# Nanobody substitutions against ribosomal protein uL22

The target was large ribosomal subunit protein uL22.

Target sequence: MIQKNKNFATAKAKSIRVSPRKLNLVASFIRNMKVSEALVQLTFSPKRIAKIVKDCLQSAIANAENNLGLDIDRLIITKATVGKSVVMKRIMPRAKGRATRINKFFSNLYITVTEKEDN

Starting nanobody, numbered sequentially rather than by an antibody scheme: EVQLVESGGGLVQPGGSLTLSCAASGSDFSRLLLAWYRQAPGKKRELVAGILSSGVTAYMDSVKGRFTISRDNAKNSVYLQMNSLRAEDTAVYYCTAVEHFPELGEKRQYWGQGTLVTVSS

In silico complex, binder last:
């Protein structure tokens, strides 16, 4: 078999309390970055969600390093995708006899890092 | 309480070189995660280069190969060596630091006042 595996590792973070749209803004921002650049960008990001994304990215890097022996300096984020998890629907009583429906979004984050030969 | 003071900005010709310095005080420097940002007139502030406490570095694509970030923990300083400067590198350059407080669940970010770099004949 001549196929050399494109060495890659994946991590996921499930049940993140944020809308998929907000999470995807950060996920799309880091897509196709070198992991070193993404770590720096997420570290200095003012967004609260950036820490969750950074933690998930670090898990993917650890999987790549510890399980597959991949070279961290050559890792690129090849997939960063967001899925809708659970929508909790709630009724909140209000004054004047009205009730308001509230949706609580949970999202899943999937990050894949791949070792690239050509820098 | 972390104080950051940038220096080394100035006027330089295209193709020239300049070294920016940022001295930090008020915290254990070895714990700080450091970066340089820049802001050109009418543009948003953008990350130029960063260096984490682990030694991991990153650069924006347009400066890769021309700029080098480094830190000297003994002098509590971070540096940006800028070579092969171009007109589009003209901006105010800001030093920034992040300090993590895991027991409090927070991070604090500190900014310097900026130093102007002008690349022009």
């Amino acid at each position: 078999m001549i196929q050399k595996n494109k060495n890659f590792a994946t991590a996921k973070a499930k049940s993140i309390r944020v809308s998929p749209r907000k999470l995807n803004l950060v996920a799309s921002f880091i897509r196709n970055m070198k992991v070193s650049e993404a770590l720096v960008q997420l570290t200095f990001s003012p967004k609260r969600i950036a820490k969750i994304v950074k933690d998930c990215l670090q898990s993917a890097i650890a999987n790549a390093e510890n399980n597959l022996g991949l070279d961290i300096d050559r890792l690129i984020i090849t997939k960063a995708t967001v899925g809708k998890s659970v929508v909790m629907k709630r009724i909140m009583p209000r004054a004047k006899g009205r009730a308001t429906r509230i949706n609580k979004f949970f999202s899943n984050l999937y990050i894949t890092v791949t070792e690239k030969e050509d820098n | 309480e972390v104080q950051l003071v940038e220096s080394g900005g100035g006027l330089v010709q295209p193709g020239g070189s300049l070294t920016l310095s940022c001295a930090a005080s008020g915290s254990d420097f070895s714990r700080l995660l450091l970066a340089w940002y820049r802001q050109a007139p009418g543009k948003k502030r953008e990350l130029v280069a960063g260096i984490l406490s682990s030694g991991v570095t990153a650069y924006m694509d347009s400066v890769k190969g021309r700029f080098t970030i480094s830190r000297d923990n003994a002098k509590n300083s971070v540096y940006l060596q800028m070579n092969s400067l171009r007109a589009e590198d003209t901006a105010v350059y800001y030093c920034t630091a992040v300090e993590h407080f895991p027991e409090l669940g927070e991070k604090r970010q500190y900014w310097g006042q900026g130093t102007l770099v002008t690349v022009s004949s």

All structures and binding changes here were computed, not measured, and reflect how a structure prediction model rated each variant's interface.

## 1. T57N

The calculation favored T57N, in the nanobody's CDR2. The starting design could not be placed reliably on the target, whereas this candidate had N57 grazing target S36 and V40. Such light contact did not explain the benefit of exchanging one small polar residue for another. The candidate became the parent sequence.

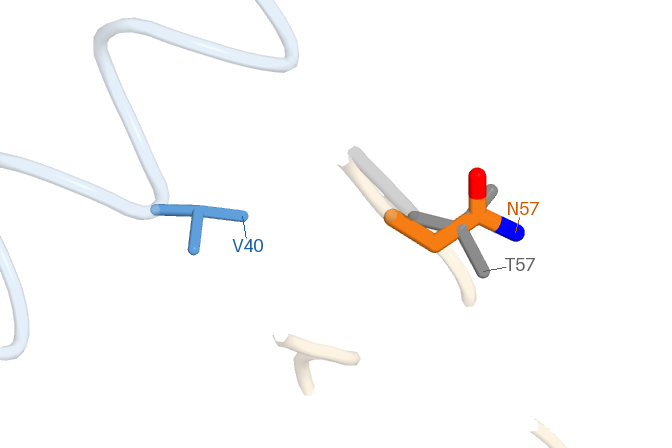
T57N beside target V40, with the old side chain in gray, the new one in orange and target residues in blue. Only one of the repeated predictions is pictured each time, with dashes for its possible hydrogen bonds; the text follows the consensus of the predictions, so the two can differ.

## 2. H100Y

In CDR3, H100Y was favored and carried forward. Histidine had only brushed target K54, while tyrosine hydrogen-bonded to it and packed against target K51, perhaps helped by its longer reach and terminal hydroxyl. Elsewhere, binder V98 gained contact with target T43, and binder K64 lost a salt bridge to target E37.

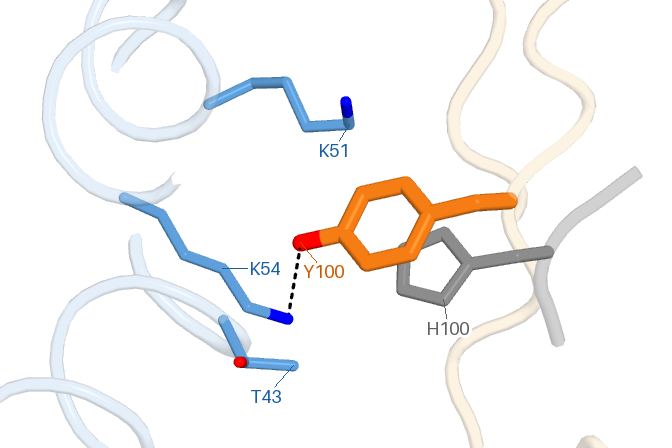
H100Y with target T43, K51 and K54.

## 3. G50L

The CDR2 substitution G50L was strongly disfavored. Glycine had lain just within reach of target V40, and with leucine the model found no reliable binding arrangement. Having no side chain here probably let the target helix approach closely.

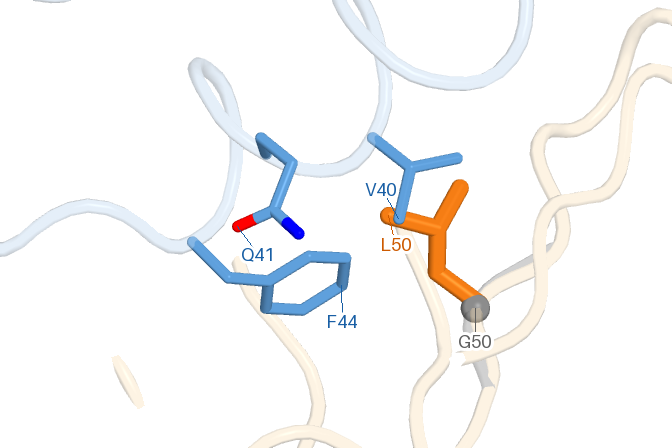
G50L laid onto the parent's pose, with target V40, Q41 and F44.

## 4. L33D

The calculation strongly favored L33D, in CDR1. Both leucine and aspartate packed against target T43, and binder V56 gained contact with target L39. A shorter, negatively charged side chain may have suited a surface bearing lysines, although this candidate showed no salt bridge from D33, and the contacts left the size of the gain unexplained. The parent sequence now carried T57N, H100Y and L33D.

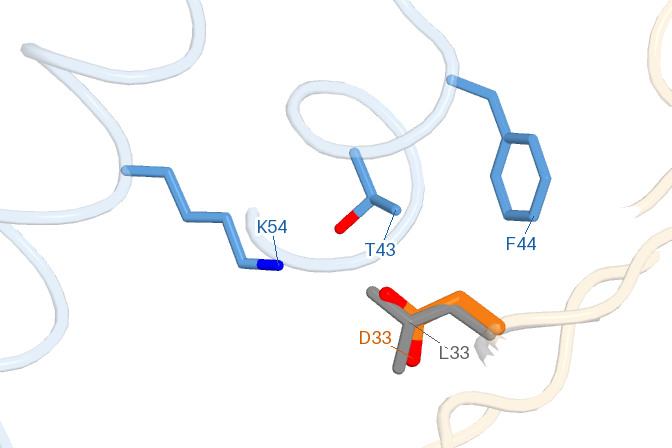
L33D with target T43, F44 and K54.

## 5. Y100E

Y100E, in CDR3, was neither favored nor disfavored. In the current parent, tyrosine rested against target K51. Glutamate instead formed salt bridges with target K51 and K54, while binder D33 added contact with target F44. Exposed charge pairs often do little more than repay the cost of shedding water, which may explain the tie. The parent kept Y100.

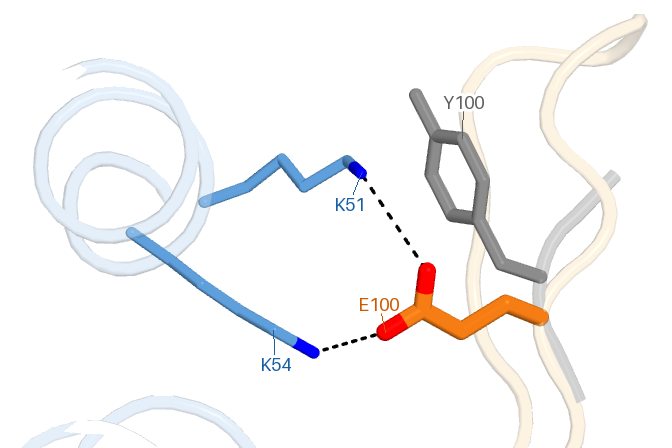
Y100E beside target K51 and K54.

## 6. A35L

Enlarging a CDR1 side chain with A35L was heavily disfavored by the calculation. Alanine's methyl group had packed against target F44, but the leucine candidate could not be docked with confidence. Leucine is ordinarily a good partner for an aromatic ring, so lack of room was the likelier problem.

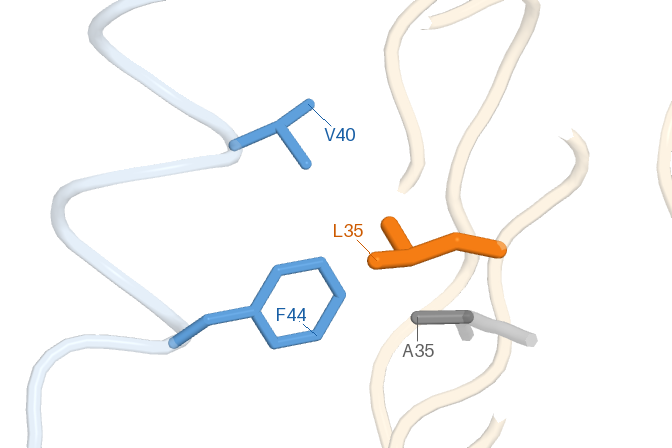
A35L with target V40 and F44.

## 7. L52T

The candidate carrying L52T, in CDR2, was disfavored. Leucine had spanned L39, V40 and T43 on the target helix, whereas threonine only skimmed V40 and T43. Binder D33 gained a salt bridge to target K54, but that apparently could not make up for the lost hydrophobic packing.

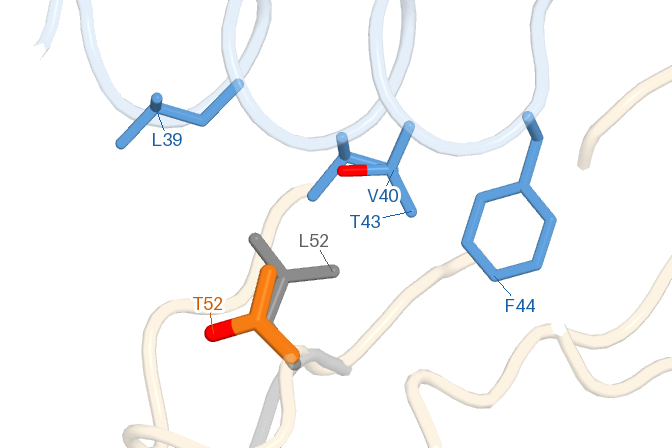
L52T with target L39, V40, T43 and F44.

## 8. A58I

The calculation strongly disfavored A58I, also in CDR2. Alanine had sat against target E37 and V40, and isoleucine kept both while adding S36. Binder M60 gained contact with target E37, and binder Q109 hydrogen-bonded to the backbone of target F44, but binder V56 lost target L39. These shifts suggested a less suitable seating on the helix, though the contacts alone did not account for so large a drop.

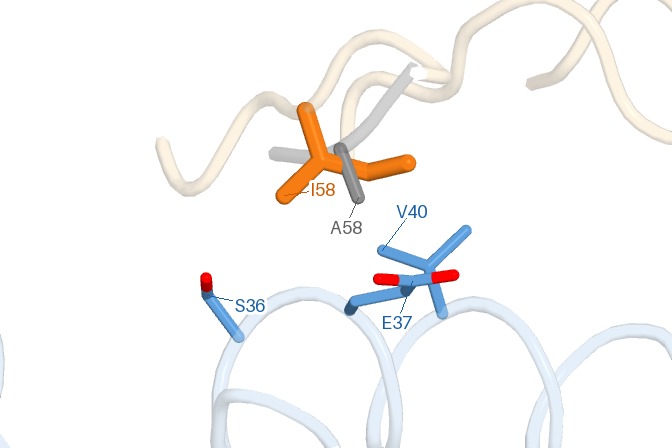
A58I with target S36, E37 and V40.

## 9. Y100S

The calculation was indifferent to Y100S. Tyrosine's packing against target K51 disappeared, and serine made no lasting contact with the target, although binder D33 picked up target F44. Despite the earlier gain from H100Y, this CDR3 ring appeared dispensable in a parent containing D33. The parent sequence stayed the same.

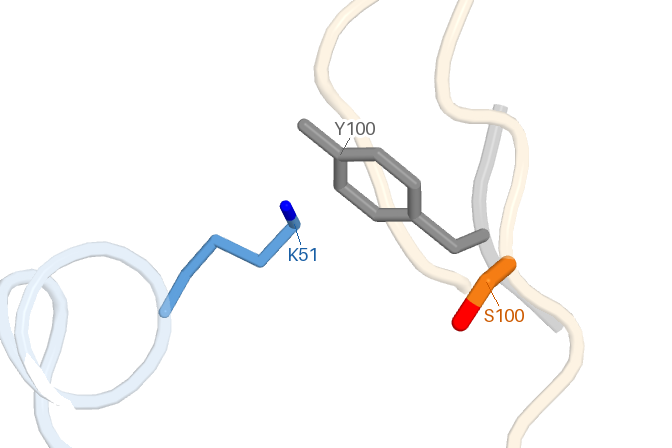
Y100S beside target K51.

## 10. N57T

Restoring the original CDR2 residue with N57T left the prediction essentially unchanged. Asparagine and threonine both made only glancing contact with target S36 and V40. The early advantage of asparagine therefore seemed to depend on the surrounding sequence, fading once Y100 and D33 were present. N57 was retained.

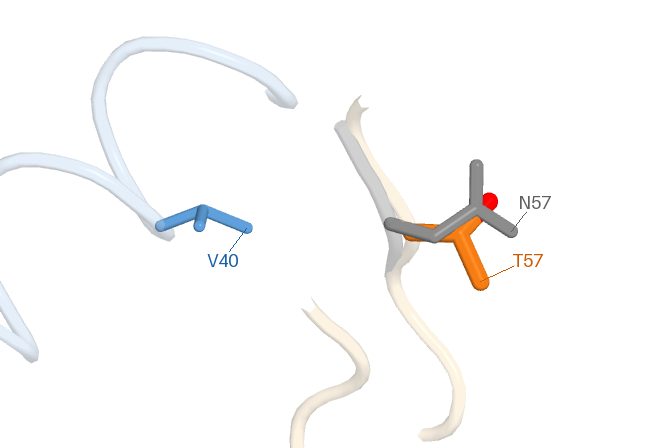
N57T beside target V40.

## 11. G50K

G50K was disfavored by a wide margin. Glycine's faint contact with target V40 gave way to a complex the model could not confidently arrange. Flexible, charged lysine fared like hydrophobic leucine, pointing to size as the likely difficulty at this CDR2 position.

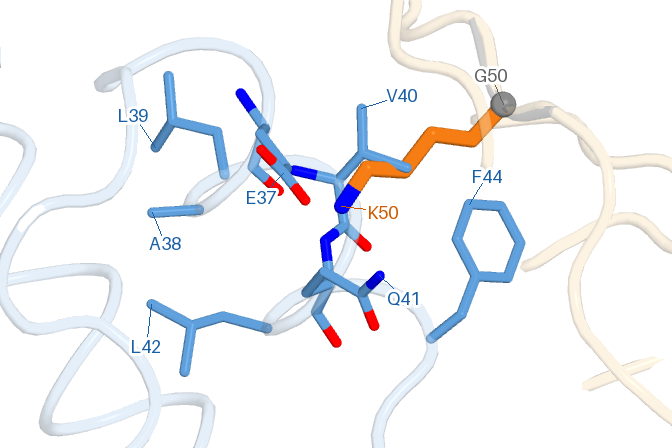
G50K laid onto the parent's pose, with target residues including E37, V40, Q41 and F44.

## 12. A58W

With A58W, the calculation showed no real preference between candidate and parent. Tryptophan packed against target E37 and V40, just as alanine had. Bulk alone therefore could not explain the isoleucine result. Possibly isoleucine's branching next to the backbone was awkward here, while tryptophan could turn its flat ring aside. The parent kept A58.

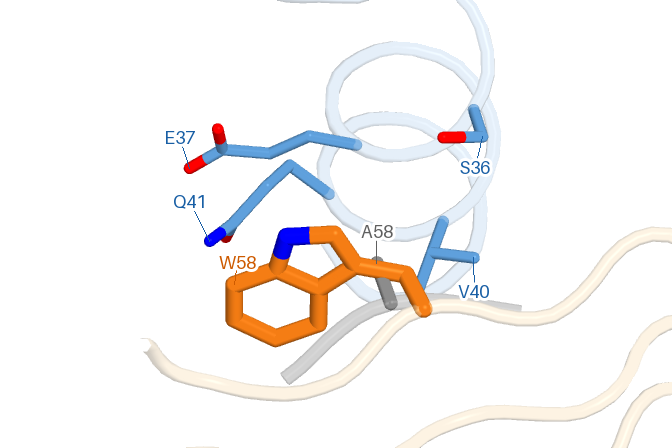
A58W with target S36, E37, V40 and Q41.

## 13. L52D

Introducing a charge into CDR2 with L52D was sharply disfavored. Leucine's packing against target L39, V40 and T43 was lost, and the nanobody adopted a different pose in which aspartate merely grazed target F44. Together with L52T, this suggested that the largely nonpolar patch was poorly served by shorter, polar side chains.

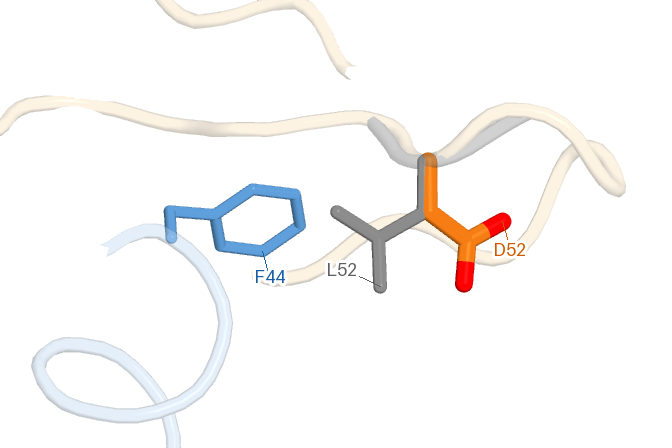
L52D near target F44, with the parent nanobody laid onto the new pose.

## 14. V56W

The CDR2 substitution V56W came out about level with the parent sequence. Valine had contacted target S36 and L39, and tryptophan extended that footprint to V35 and I72. Binder D33 also formed a salt bridge with target K54. There seemed to be room for a large ring, but covering more surface brought no predicted gain in binding, and V56 stayed.

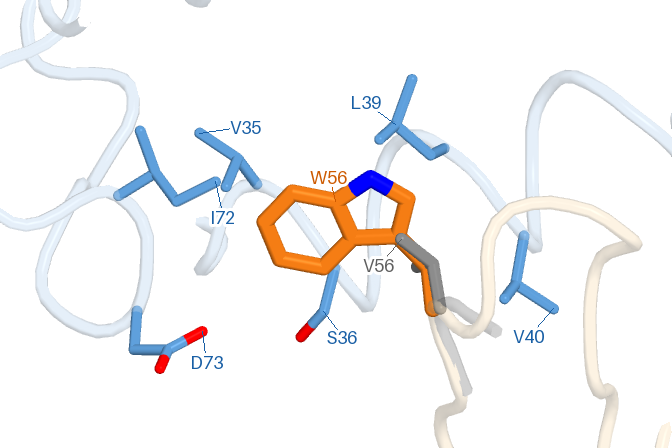
V56W with target residues including V35, S36, L39 and I72.

## 15. A35W

The calculation heavily disfavored A35W. Where alanine had fitted against target F44, tryptophan left the nanobody without a dependable placement. Aromatic rings can stack well, but this CDR1 site probably offered too little space for a second one.

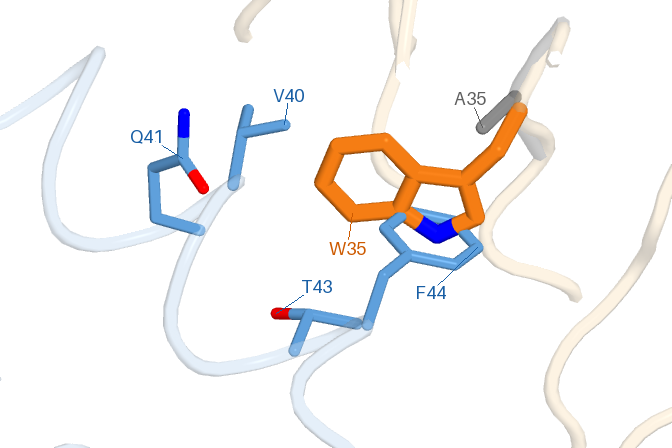
A35W laid onto the parent's pose, with target V40, Q41, T43 and F44.

## 16. G50H

The G50H candidate was strongly disfavored. Glycine had lightly touched target V40, and histidine, like leucine and lysine, yielded no trustworthy pose. Three different chemistries with the same result suggested that a residue making little contact can still matter by leaving space.

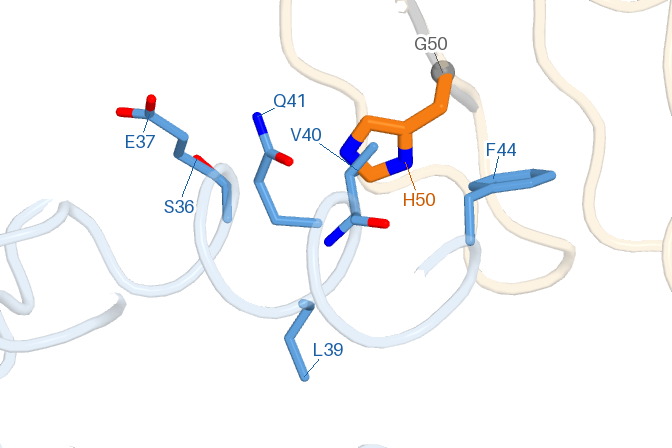
G50H laid onto the parent's pose, with target residues including E37, V40, Q41 and F44.

## 17. V98H

In CDR3, V98H was disfavored by the calculation. Valine had packed against target T43 and F44, while histidine kept only F44. Binder Y37 also lost target F44, and binder K107 lost its hydrogen bonds to the backbone of target T43 and S45. The larger ring appeared to unsettle its neighbors, at a cost that a restored salt bridge between binder K64 and target E37 did not offset.

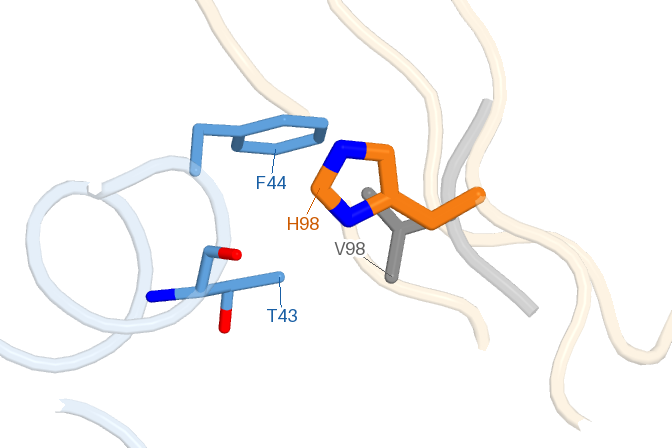
V98H with target T43 and F44.

## 18. V98Y

The calculation disfavored V98Y. Tyrosine preserved valine's contacts with target T43 and F44, and binder K64 again paired with target E37, but binder K107 lost its hydrogen bond to the backbone of target S45. Both rings tried at position 98 cost that bond, suggesting that compact valine let CDR3 lie closer to the end of the helix.

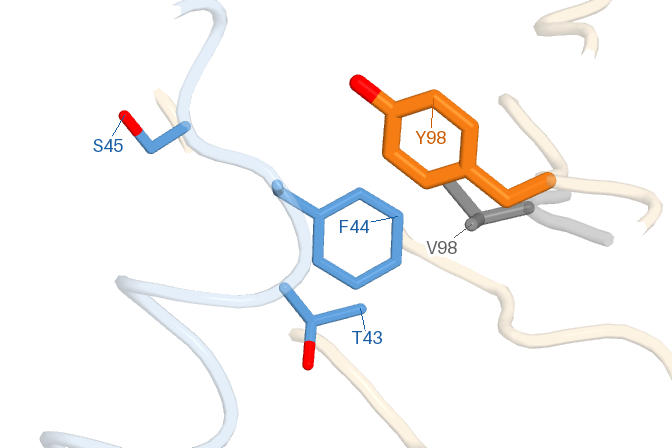
V98Y with target T43, F44 and S45.

## 19. A35R

A35R, in CDR1, was disfavored by a large margin. Alanine had nestled against target F44, whereas arginine gave no credible model of the complex. As with leucine and tryptophan, crowding was the simplest explanation.

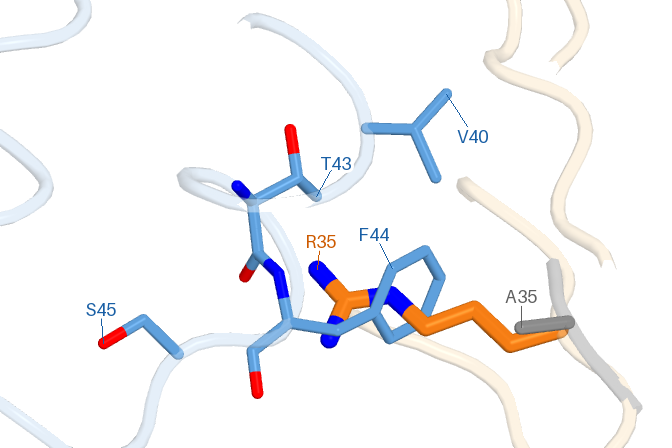
A35R laid onto the parent's pose, with target V40, T43, F44 and S45.

## What this target wants from a binder

The best design in the series carried L33D, T57N and H100Y. The calculation strongly favored it over the start and modelled its interface with confidence.

Final sequence: EVQLVESGGGLVQPGGSLTLSCAASGSDFSRLDLAWYRQAPGKKRELVAGILSSGVNAYMDSVKGRFTISRDNAKNSVYLQMNSLRAEDTAVYYCTAVEYFPELGEKRQYWGQGTLVTVSS

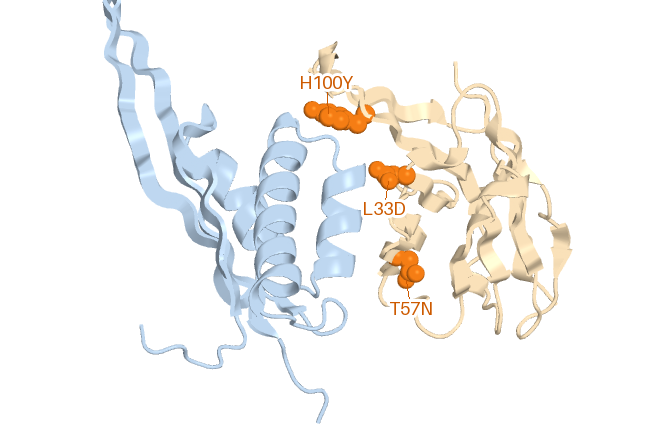
The whole final complex, with the target in pale blue, the nanobody in pale orange and side chains that differ from the start as orange spheres.

The predictions favored a close fit along the target helix from S36 to F44. In CDR2, binder L52 covered target L39, V40 and T43, flanked by binder V56 and A58, while framework residue L47 met target Q41. Binder A35, Y37, T96 and V98 surrounded target F44, and binder K107 hydrogen-bonded to the backbone of target T43 and S45.

On the nanobody, the clearest preferences were for glycine at 50, alanine at 35, hydrophobic leucine at 52 and compact valine at 98. Aspartate at 33, against target T43, gave the largest single gain, though its cause remained uncertain. Positions 56, 57 and 100 were more permissive once D33 was present, and position 58 accepted alanine or tryptophan.

The predictions argued against larger side chains at 35 or 50, short polar ones at 52, rings at 98 and isoleucine at 58. Extra salt bridges or broader contact did not by themselves improve predicted binding, which appeared to depend more on leaving the helix room to sit close.